Interviewer: What is the target, and what are the two chains?

Target sequence: MDNVIFPMRINKYLAQKFNSTRRSVDEFIKKKQVFINNKLAVLGDKVQATDVVEFRYRGKLPPPSSKYRS

Starting nanobody: QVQLVESGGGLVQAGDSLRLSCAASGRIFFIAAVAWFRQAPGKEREFVAAIVSRFGFTYYADSVRGRFTISKDNAKNTVNLRMNSLKSEDTAIYYCAADFILSVQTLDLAEAYDYWGQGTQVTVSS

Structure prediction before any mutation:
Amino acid sequence: MDNVIFPMRINKYLAQKFNSTRRSVDEFIKKKQVFINNKLAVLGDKVQATDVVEFRYRGKLPPPSSKYRS
Amino acid sequence: QVQLVESGGGLVQAGDSLRLSCAASGRIFFIAAVAWFRQAPGKEREFVAAIVSRFGFTYYADSVRGRFTISKDNAKNTVNLRMNSLKSEDTAIYYCAADFILSVQTLDLAEAYDYWGQGTQVTVSS
């Protein structure tokens, strides 16, 4: 019950997904590697069930290839 | 832009351990995630495990959780899959895959990964 209620803190969401800790997730956020709906996440952000959450290399990514993303 | 080469496959007995390696070259500093998939004859590719490249977050398919360990060796630019307590149902071609972006909702889908190795055969006899 409590694990499916949105909006959820981004660090809780990712910690549950990866069976990790909120502290470990915050390290990714601090290093600017987590994005919510194409925007850089900050500590304390919340996510909705429909949000797109991505890990990227600090926002300086080459464009992804579309070949495998159909 | 990224080349992946798997190694370490072979024929082993049920209960044995085996260690696969995925060597990456090219634009490797942009890799966000590396995953292992496997494909048994006549079946679709199946997700095995993923690692988020820089910080080592890991995710496992239920069928391998507790038996397989994915890890990264930054000095060698390799991602390894240590497979313990192997079973005959683990027999498959194992593929390494990588992408510059990891979407959390699709990390276990083969179509989320743009770069693929050629595969290495693992055969587990009973």

Designer: It is an RNA-binding S4 domain-containing protein from the Parcubacteria group, a bacterial lineage. S4 domains are small RNA-binding folds. Residue numbers simply count along each chain, rather than following an antibody scheme. The structures here are computed, and so is every outcome: each is a forecast of how binding changes, not a laboratory result.

Interviewer: Where does the nanobody sit?

Designer: On a greasy patch ringed by charge. The target's F18 and F28 come from helices and its F55 from a strand, with K17, K31 and R56 nearby. In the starting model, the binder's CDR2 residues F55, F57 and Y59 cover the helices. In CDR3, the backbones of L102 and V104 hydrogen-bond with those of the target's F55 and V53, and F100 meets the target's P62, as does F30 in CDR1.

Interviewer: The first mutant carries A32P in CDR1, T58K and Y59A in CDR2, and F100R in CDR3. What happens?

Designer: The modelled interface deteriorates, so the parent sequence stays as it was. In the parent, Y59 packs against the target's F18 and F100 against its P62, while A32 and T58 make only light contact. The mutant has no reliable predicted placement, so its new contacts can't be read. Perhaps swapping two aromatic rings for a small side chain and a charged one costs apolar contact, but the four edits can't be separated.

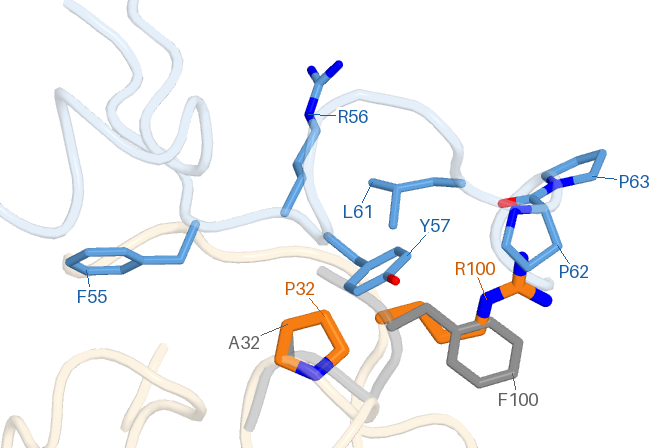
F100R and A32P, with the mutant laid onto the parent's pose: old side chains gray, new ones orange, and the target's F55, R56, Y57, L61, P62 and P63 blue. Here and below, any dashes link polar atoms that lie close in one sampled model; the description keeps to bonds found in a majority of the models.

Interviewer: Next come F57W in CDR2 and V104W, E111V and A112W in CDR3. Does the extra bulk help?

Designer: No, the predicted interface deteriorates, and none of these edits is kept. F57 already touches the target's F18, S20, S24, V25, F28 and F55, and V104 lies against Y13, L14, K17, F18, V53 and F55. E111 has no steady contact, and A112 is only lightly in touch with Y68. Again the mutant's pose is unreliable. One inference is that tryptophan is too large for the crowded surroundings of 57 and 104.

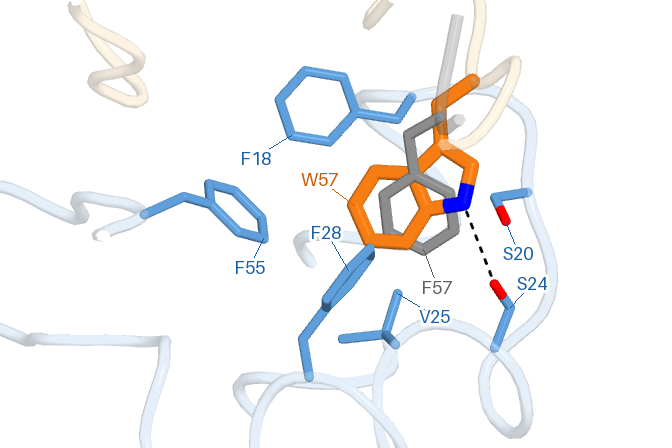
F57W beside the target's F18, S20, S24, V25, F28 and F55.

Interviewer: Then F30Y in CDR1, R54A in CDR2, and D99T and T106G in CDR3?

Designer: Here the modelled interface improves, and all four edits join the parent sequence. Yet the contacts don't fully explain it. Y30 keeps only a light touch on the target's Y57, losing P62, and F100 loses P62 as well. Positions 99 and 106 have no steady contact before or after. The visible gain is at 54, where arginine only grazed Y57 and alanine packs on F28; a small apolar side chain may suit that ring better than a charged one.

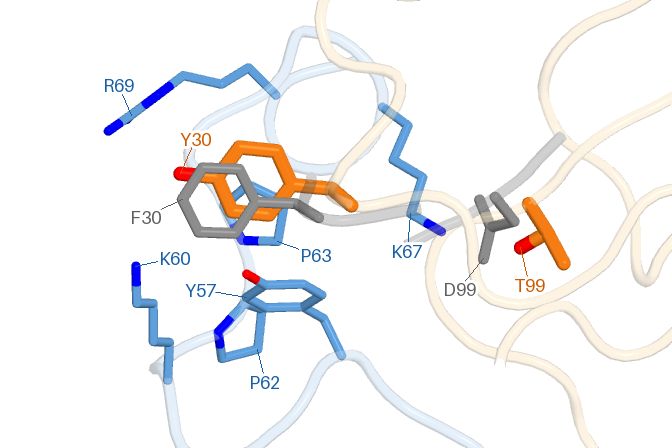
F30Y and D99T, drawn with the target's Y57, K60, P62, P63, K67 and R69.

Interviewer: The next mutant has two CDR2 edits, F55V and T58D. What do they do?

Designer: Very little: the modelled interface holds about level, and the parent sequence is unchanged. F55 packs on the target's E27, F28 and K31, whereas V55 reaches only F28, as might be expected of a smaller side chain. D58 touches F18 as lightly as T58 did. Elsewhere, the binder's A32 gains the target's R56 and its S53 gains F28, which may offset the loss.

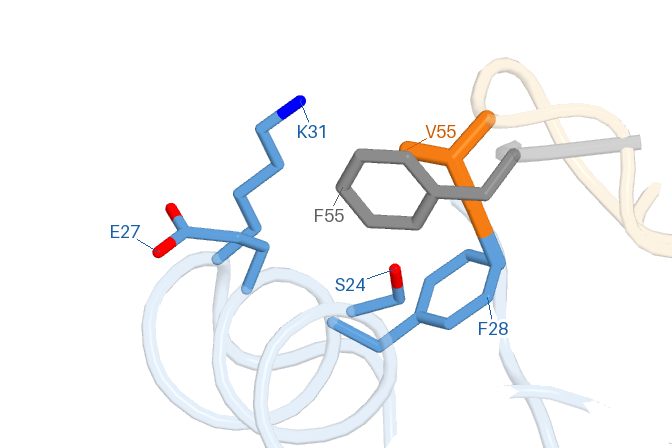
F55V facing the target's S24, E27, F28 and K31.

Interviewer: What about I101L and V104P, both in CDR3?

Designer: The modelled interface deteriorates badly, and both edits are dropped. I101 packs on the target's E54, R56 and P62. V104 packs on L14, K17, F18, V53 and F55, and its backbone hydrogen-bonds with that of V53. The mutant has no dependable pose. Proline is poorly suited to backbone hydrogen bonding, so V104P is the likelier culprit, though I101L came with it.

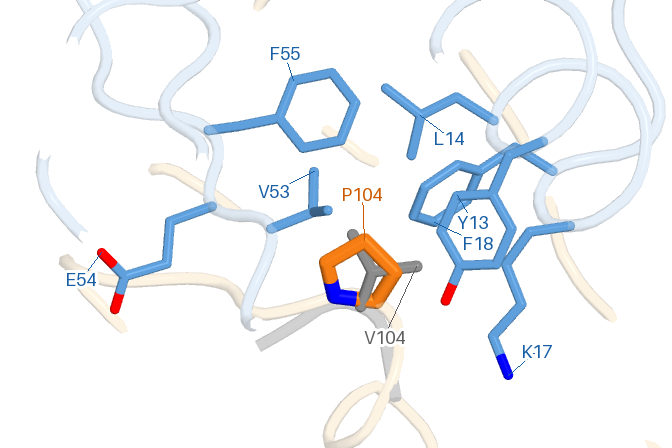
V104P near the target's Y13, L14, K17, F18, V53, E54 and F55.

Interviewer: Now R27Y in CDR1 with S103H in CDR3?

Designer: Both are carried forward, because the modelled interface improves. R27 had no steady contact; Y27 packs on the target's P63, a plausible match of aromatic ring and proline. H103 still makes only light contact, now with V52 as well as V53 and E54. Around them, Y30 and F100 both regain P62 and V104 adds E54, while Q105 loses a hydrogen bond to Y13. The two edits' shares can't be told apart.

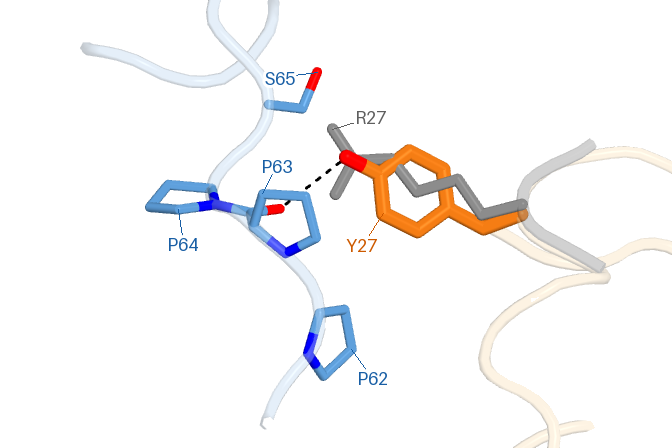
R27Y alongside the target's P62, P63, P64 and S65.

Interviewer: Position 54 changes again, with A54S in CDR2, alongside D114G in CDR3. Result?

Designer: Another step up: the modelled interface improves, and the parent sequence takes both edits. A54 packed on the target's Y57. S54 packs on Y57 and F28 and hydrogen-bonds to Q33, something alanine's side chain can't do. G114 lightly touches R69, where D114 had no steady contact. The binder's V52 also gains F28, and its F55 gains E27 and K31. The serine offers the clearer explanation, but it wasn't tried alone.

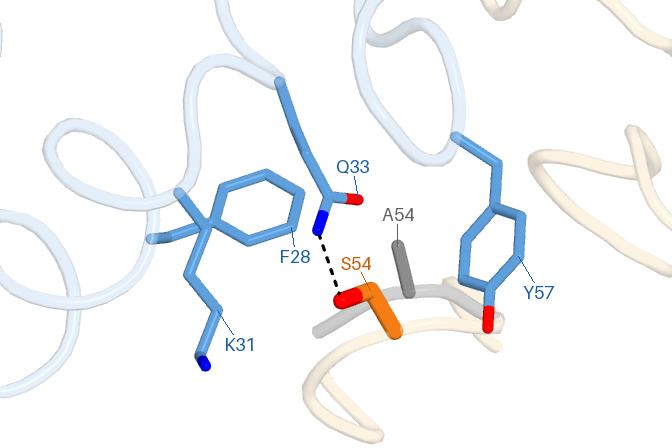
A54S with the target's F28, K31, Q33 and Y57.

Interviewer: And A32S in CDR1 with F100V in CDR3?

Designer: No real change is predicted in the modelled interface, so the parent sequence keeps A32 and F100. S32 packs on the target's F55, where A32 only brushed F55, R56 and Y57. V100 still packs on P62, as F100 did; valine is smaller but also apolar, which may be enough there.

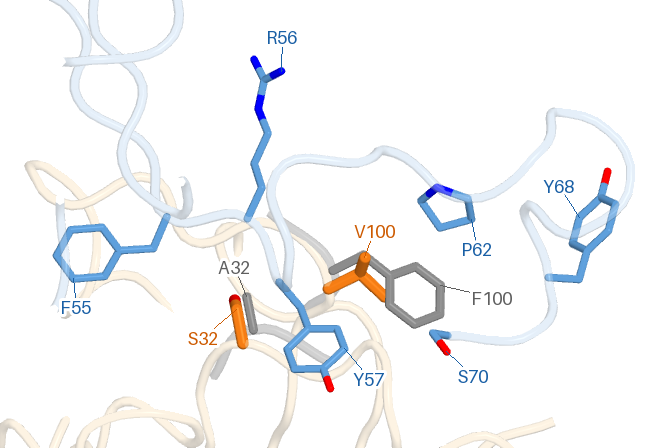
F100V and A32S near the target's F55, R56, Y57, P62, Y68 and S70.

Interviewer: A larger set follows: F29A in CDR1, S54Y in CDR2, and Q105Y and L107W in CDR3.

Designer: The modelled interface deteriorates severely, and the parent sequence is untouched. It stands to lose S54's hydrogen bond to the target's Q33, the hydrogen bonds from Q105's side chain to the backbone of D51 and V53, and L107's packing on K17 and F18. F29 only grazes Y57. The mutant can't be placed with confidence. Tyrosine lacks glutamine's amide, so it may not replace those bonds at 105, but four edits share the blame.

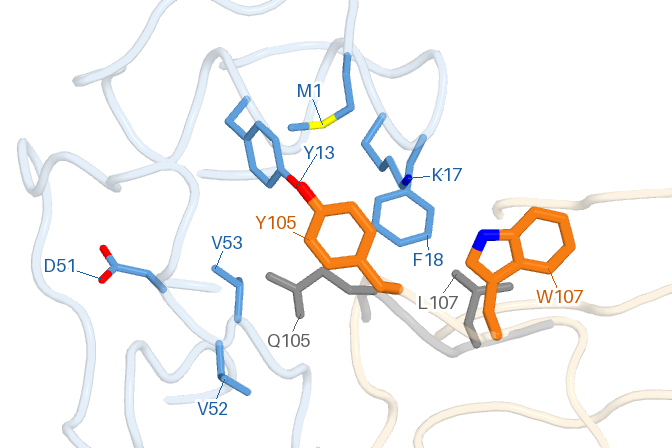
Q105Y and L107W, with the target's M1, Y13, K17, F18, D51, V52 and V53.

Interviewer: What of F29Y and I31V in CDR1, with F55L and Y59L in CDR2?

Designer: This too is a large predicted loss: the modelled interface deteriorates, and nothing is carried over. Positions 29 and 31 touch the target's Y57 as lightly as before. L55 keeps F28 but loses E27 and K31, and L59 swaps packing on F18 for a light touch on K17. New contacts from V104 to L14 and from Q105 to Y13 don't rescue it. The F55V mutant lost the same two contacts at 55 without a clear penalty, so the missing aromatic contact at 59 may matter more.

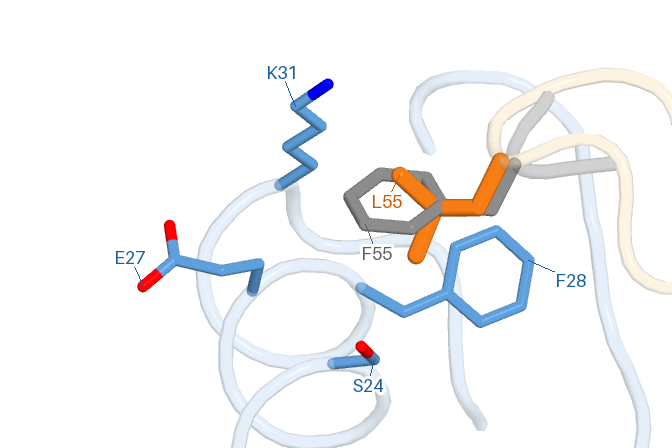
F55L beside the target's S24, E27, F28 and K31.

Interviewer: Next, F29L in CDR1 with S54Y and F57Y in CDR2?

Designer: The modelled interface comes out roughly even, and the parent sequence stands. The binder shifts its pose. L29 has no steady contact, Y54 packs on the target's F28 and F55 but loses the hydrogen bond to Q33, and Y57 keeps only F18. The binder's V52 loses its packing on F18, F28 and F55. Meanwhile its F55 gains F18, S20 and V25, perhaps making up for what 57 gives away.

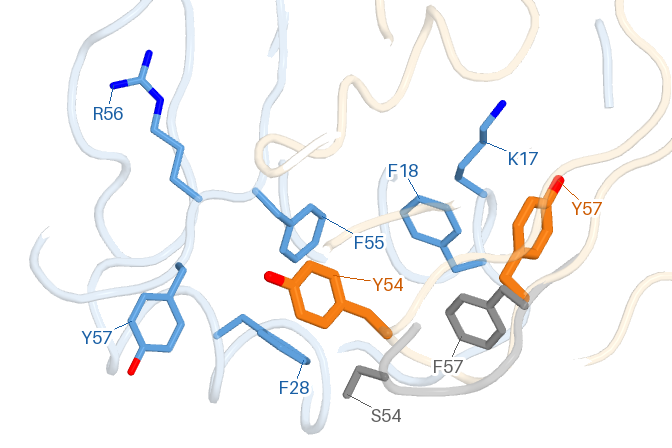
F57Y and S54Y, with the old binder laid onto the new pose, near the target's K17, F18, F28, F55, R56 and Y57.

Interviewer: Now Y30F in CDR1, which restores the starting residue, plus L102E and G114P in CDR3?

Designer: The modelled interface deteriorates heavily, so Y30, L102 and G114 all stay. Y30 packs on the target's K60 and P63, and G114 brushes R69. L102 packs on F55, and their backbones hydrogen-bond. No trustworthy pose emerges for the mutant. A charged glutamate is a poor partner for the phenylalanine that leucine covered, which may be the main problem, though the edits aren't isolated.

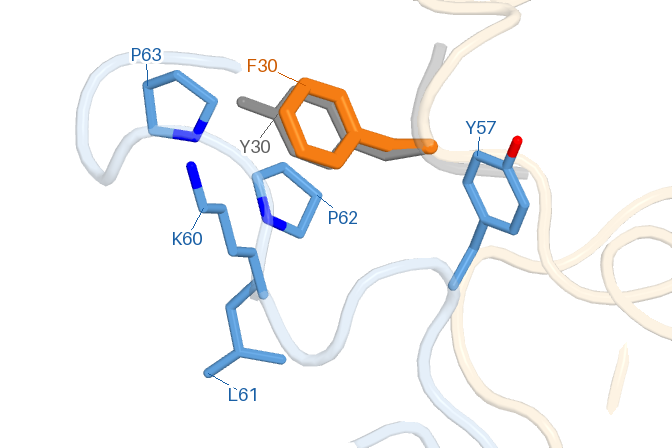
Y30F, with the mutant laid onto the parent's pose, and the target's Y57, K60, L61, P62 and P63.

Interviewer: S54H in CDR2 and L107Q in CDR3?

Designer: A steep drop is predicted as the modelled interface deteriorates, and the parent sequence remains. H54 packs on the target's F28, Q33 and Y57 but loses the hydrogen bond to Q33. Q107 keeps F18 and loses K17, while V104 gains L14. Polar glutamine may suit F18 less well than leucine, but these modest contact changes don't account for so large a fall.

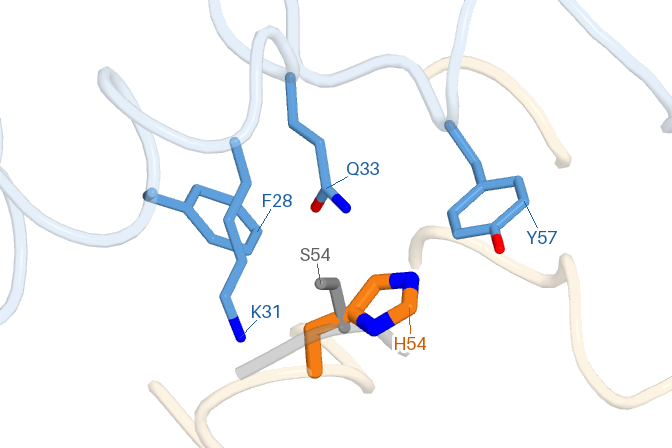
S54H with the target's F28, K31, Q33 and Y57.

Interviewer: F55N in CDR2, together with L102F in CDR3?

Designer: Neither survives; the modelled interface deteriorates by a wide margin. The binder's F55 packs on the target's E27, F28 and K31, and L102 both packs on and backbone-bonds with the target's F55. The mutant's pose is too uncertain to read. Asparagine is polar and smaller, so it probably covers F28 poorly, but L102F may contribute too.

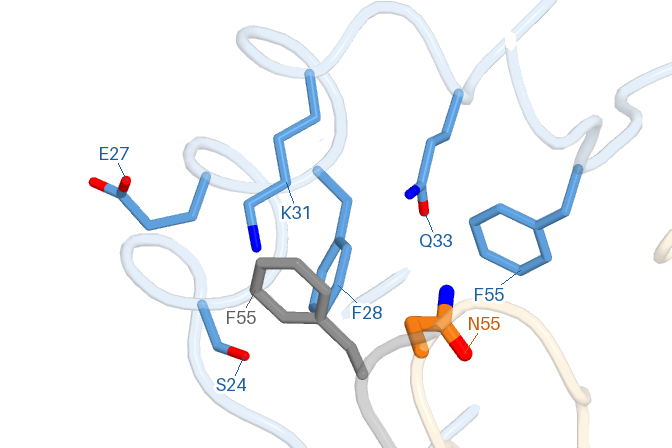
F55N and the target's S24, E27, F28, K31, Q33 and F55.

Interviewer: F100V returns, this time with F29I in CDR1 and A112Y in CDR3. What now?

Designer: With this trio the modelled interface improves, and all three enter the parent sequence. I29 packs on the target's Y57, which F29 only grazed. V100 still holds P62. Y112 packs on Y68, where A112 had no steady contact, plausibly because a large aromatic side chain offers more surface. I101 also gains K67, and H103 gains V52. F100V made little difference beside A32S, which hints at the other two edits without proving it.

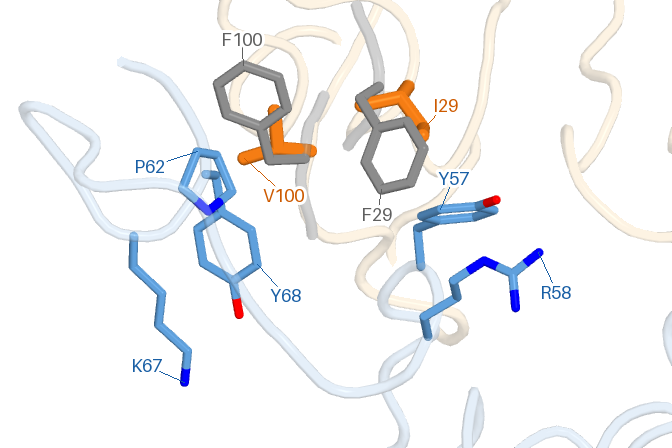
F100V and F29I near the target's Y57, R58, P62, K67 and Y68.

Interviewer: Then three CDR3 edits: L102R, G114Q and Y115F?

Designer: The modelled interface deteriorates greatly, and the parent sequence holds. L102 has the same packing and backbone bond with the target's F55 as before, G114 lightly touches Y68 and R69, and Y115 packs on S70. The mutant has no confident placement. As with L102E, a charge facing F55 is a reasonable suspect, though again it has company.

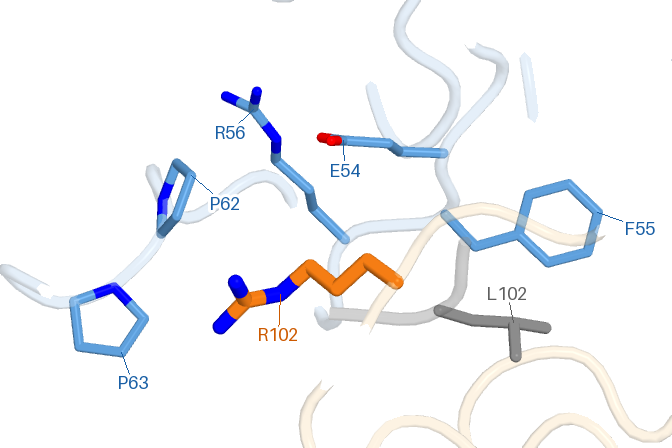
L102R beside the target's E54, F55, R56, P62 and P63.

Interviewer: And I29D in CDR1 with L107I in CDR3?

Designer: The modelled interface barely moves, so I29 and L107 stay. D29 only grazes the target's Y57, where I29 packed on it. I107 keeps F18 but loses K17. Isoleucine is as apolar as leucine, which may be why F18 remains covered.

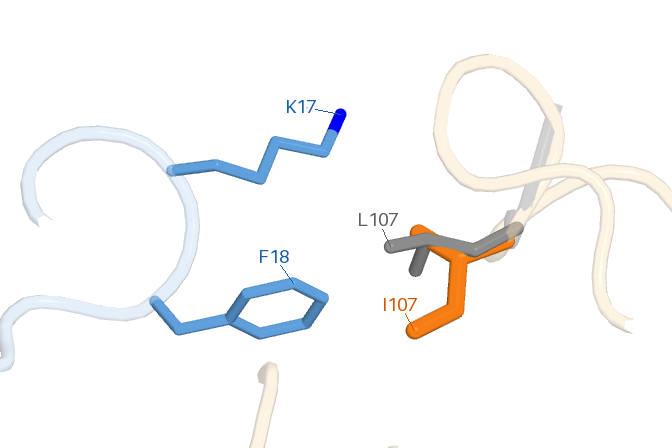
L107I with the target's K17 and F18.

Interviewer: Which sequence is the overall best?

Designer: The one that gained F29I, F100V and A112Y. It also carries R27Y, F30Y, R54S, D99T, S103H, T106G and D114G. Its interface is predicted to be far better than the starting one, with moderate confidence in the model. Whether it binds in reality is unknown.

Final nanobody: QVQLVESGGGLVQAGDSLRLSCAASGYIIYIAAVAWFRQAPGKEREFVAAIVSSFGFTYYADSVRGRFTISKDNAKNTVNLRMNSLKSEDTAIYYCAATVILHVQGLDLAEYYGYWGQGTQVTVSS

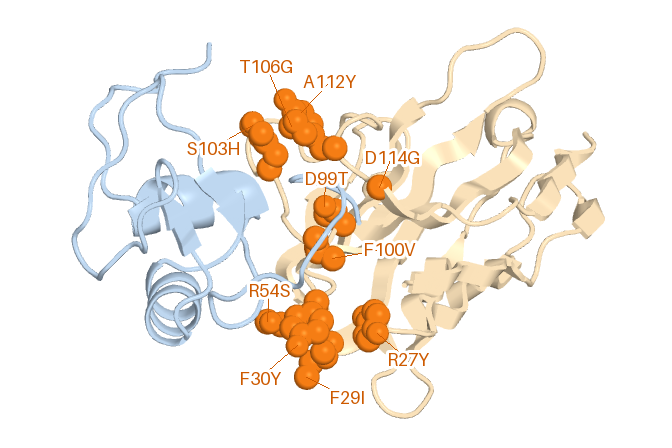
The whole final complex, with the target pale blue, the binder pale orange, and the side chains that differ from the start shown as orange spheres.

Interviewer: So what does this target want from a binder?

Designer: The predictions favor apolar cover over the target's F18, F28 and F55. In CDR2, that means aromatic residues at 55, 57 and 59. Valine at 55 and tyrosine at 57 appeared in mutants that held level, but both mutants that removed the ring at 59 did worse. At 54, serine looks best, being small and able to hydrogen-bond with Q33; tyrosine gave mixed results and histidine came with a large loss.

In CDR3, keep leucine at 102 and valine at 104, where backbone bonds join the target's strand. Glutamate, arginine and phenylalanine at 102 all came with large losses, as did proline at 104, and tryptophan there also came with a loss. Q105 is worth keeping for its bonds to the target's backbone. Position 107 favors leucine or isoleucine over glutamine or tryptophan.

At the edges, valine or phenylalanine at 100 suits P62, and tyrosine at 112 can reach Y68. Position 29 is forgiving. Avoid charge at 102 and probably at 100, and bulk at 104. Most of these edits were tested in company, so treat each lesson as a strong hint, not a proven rule.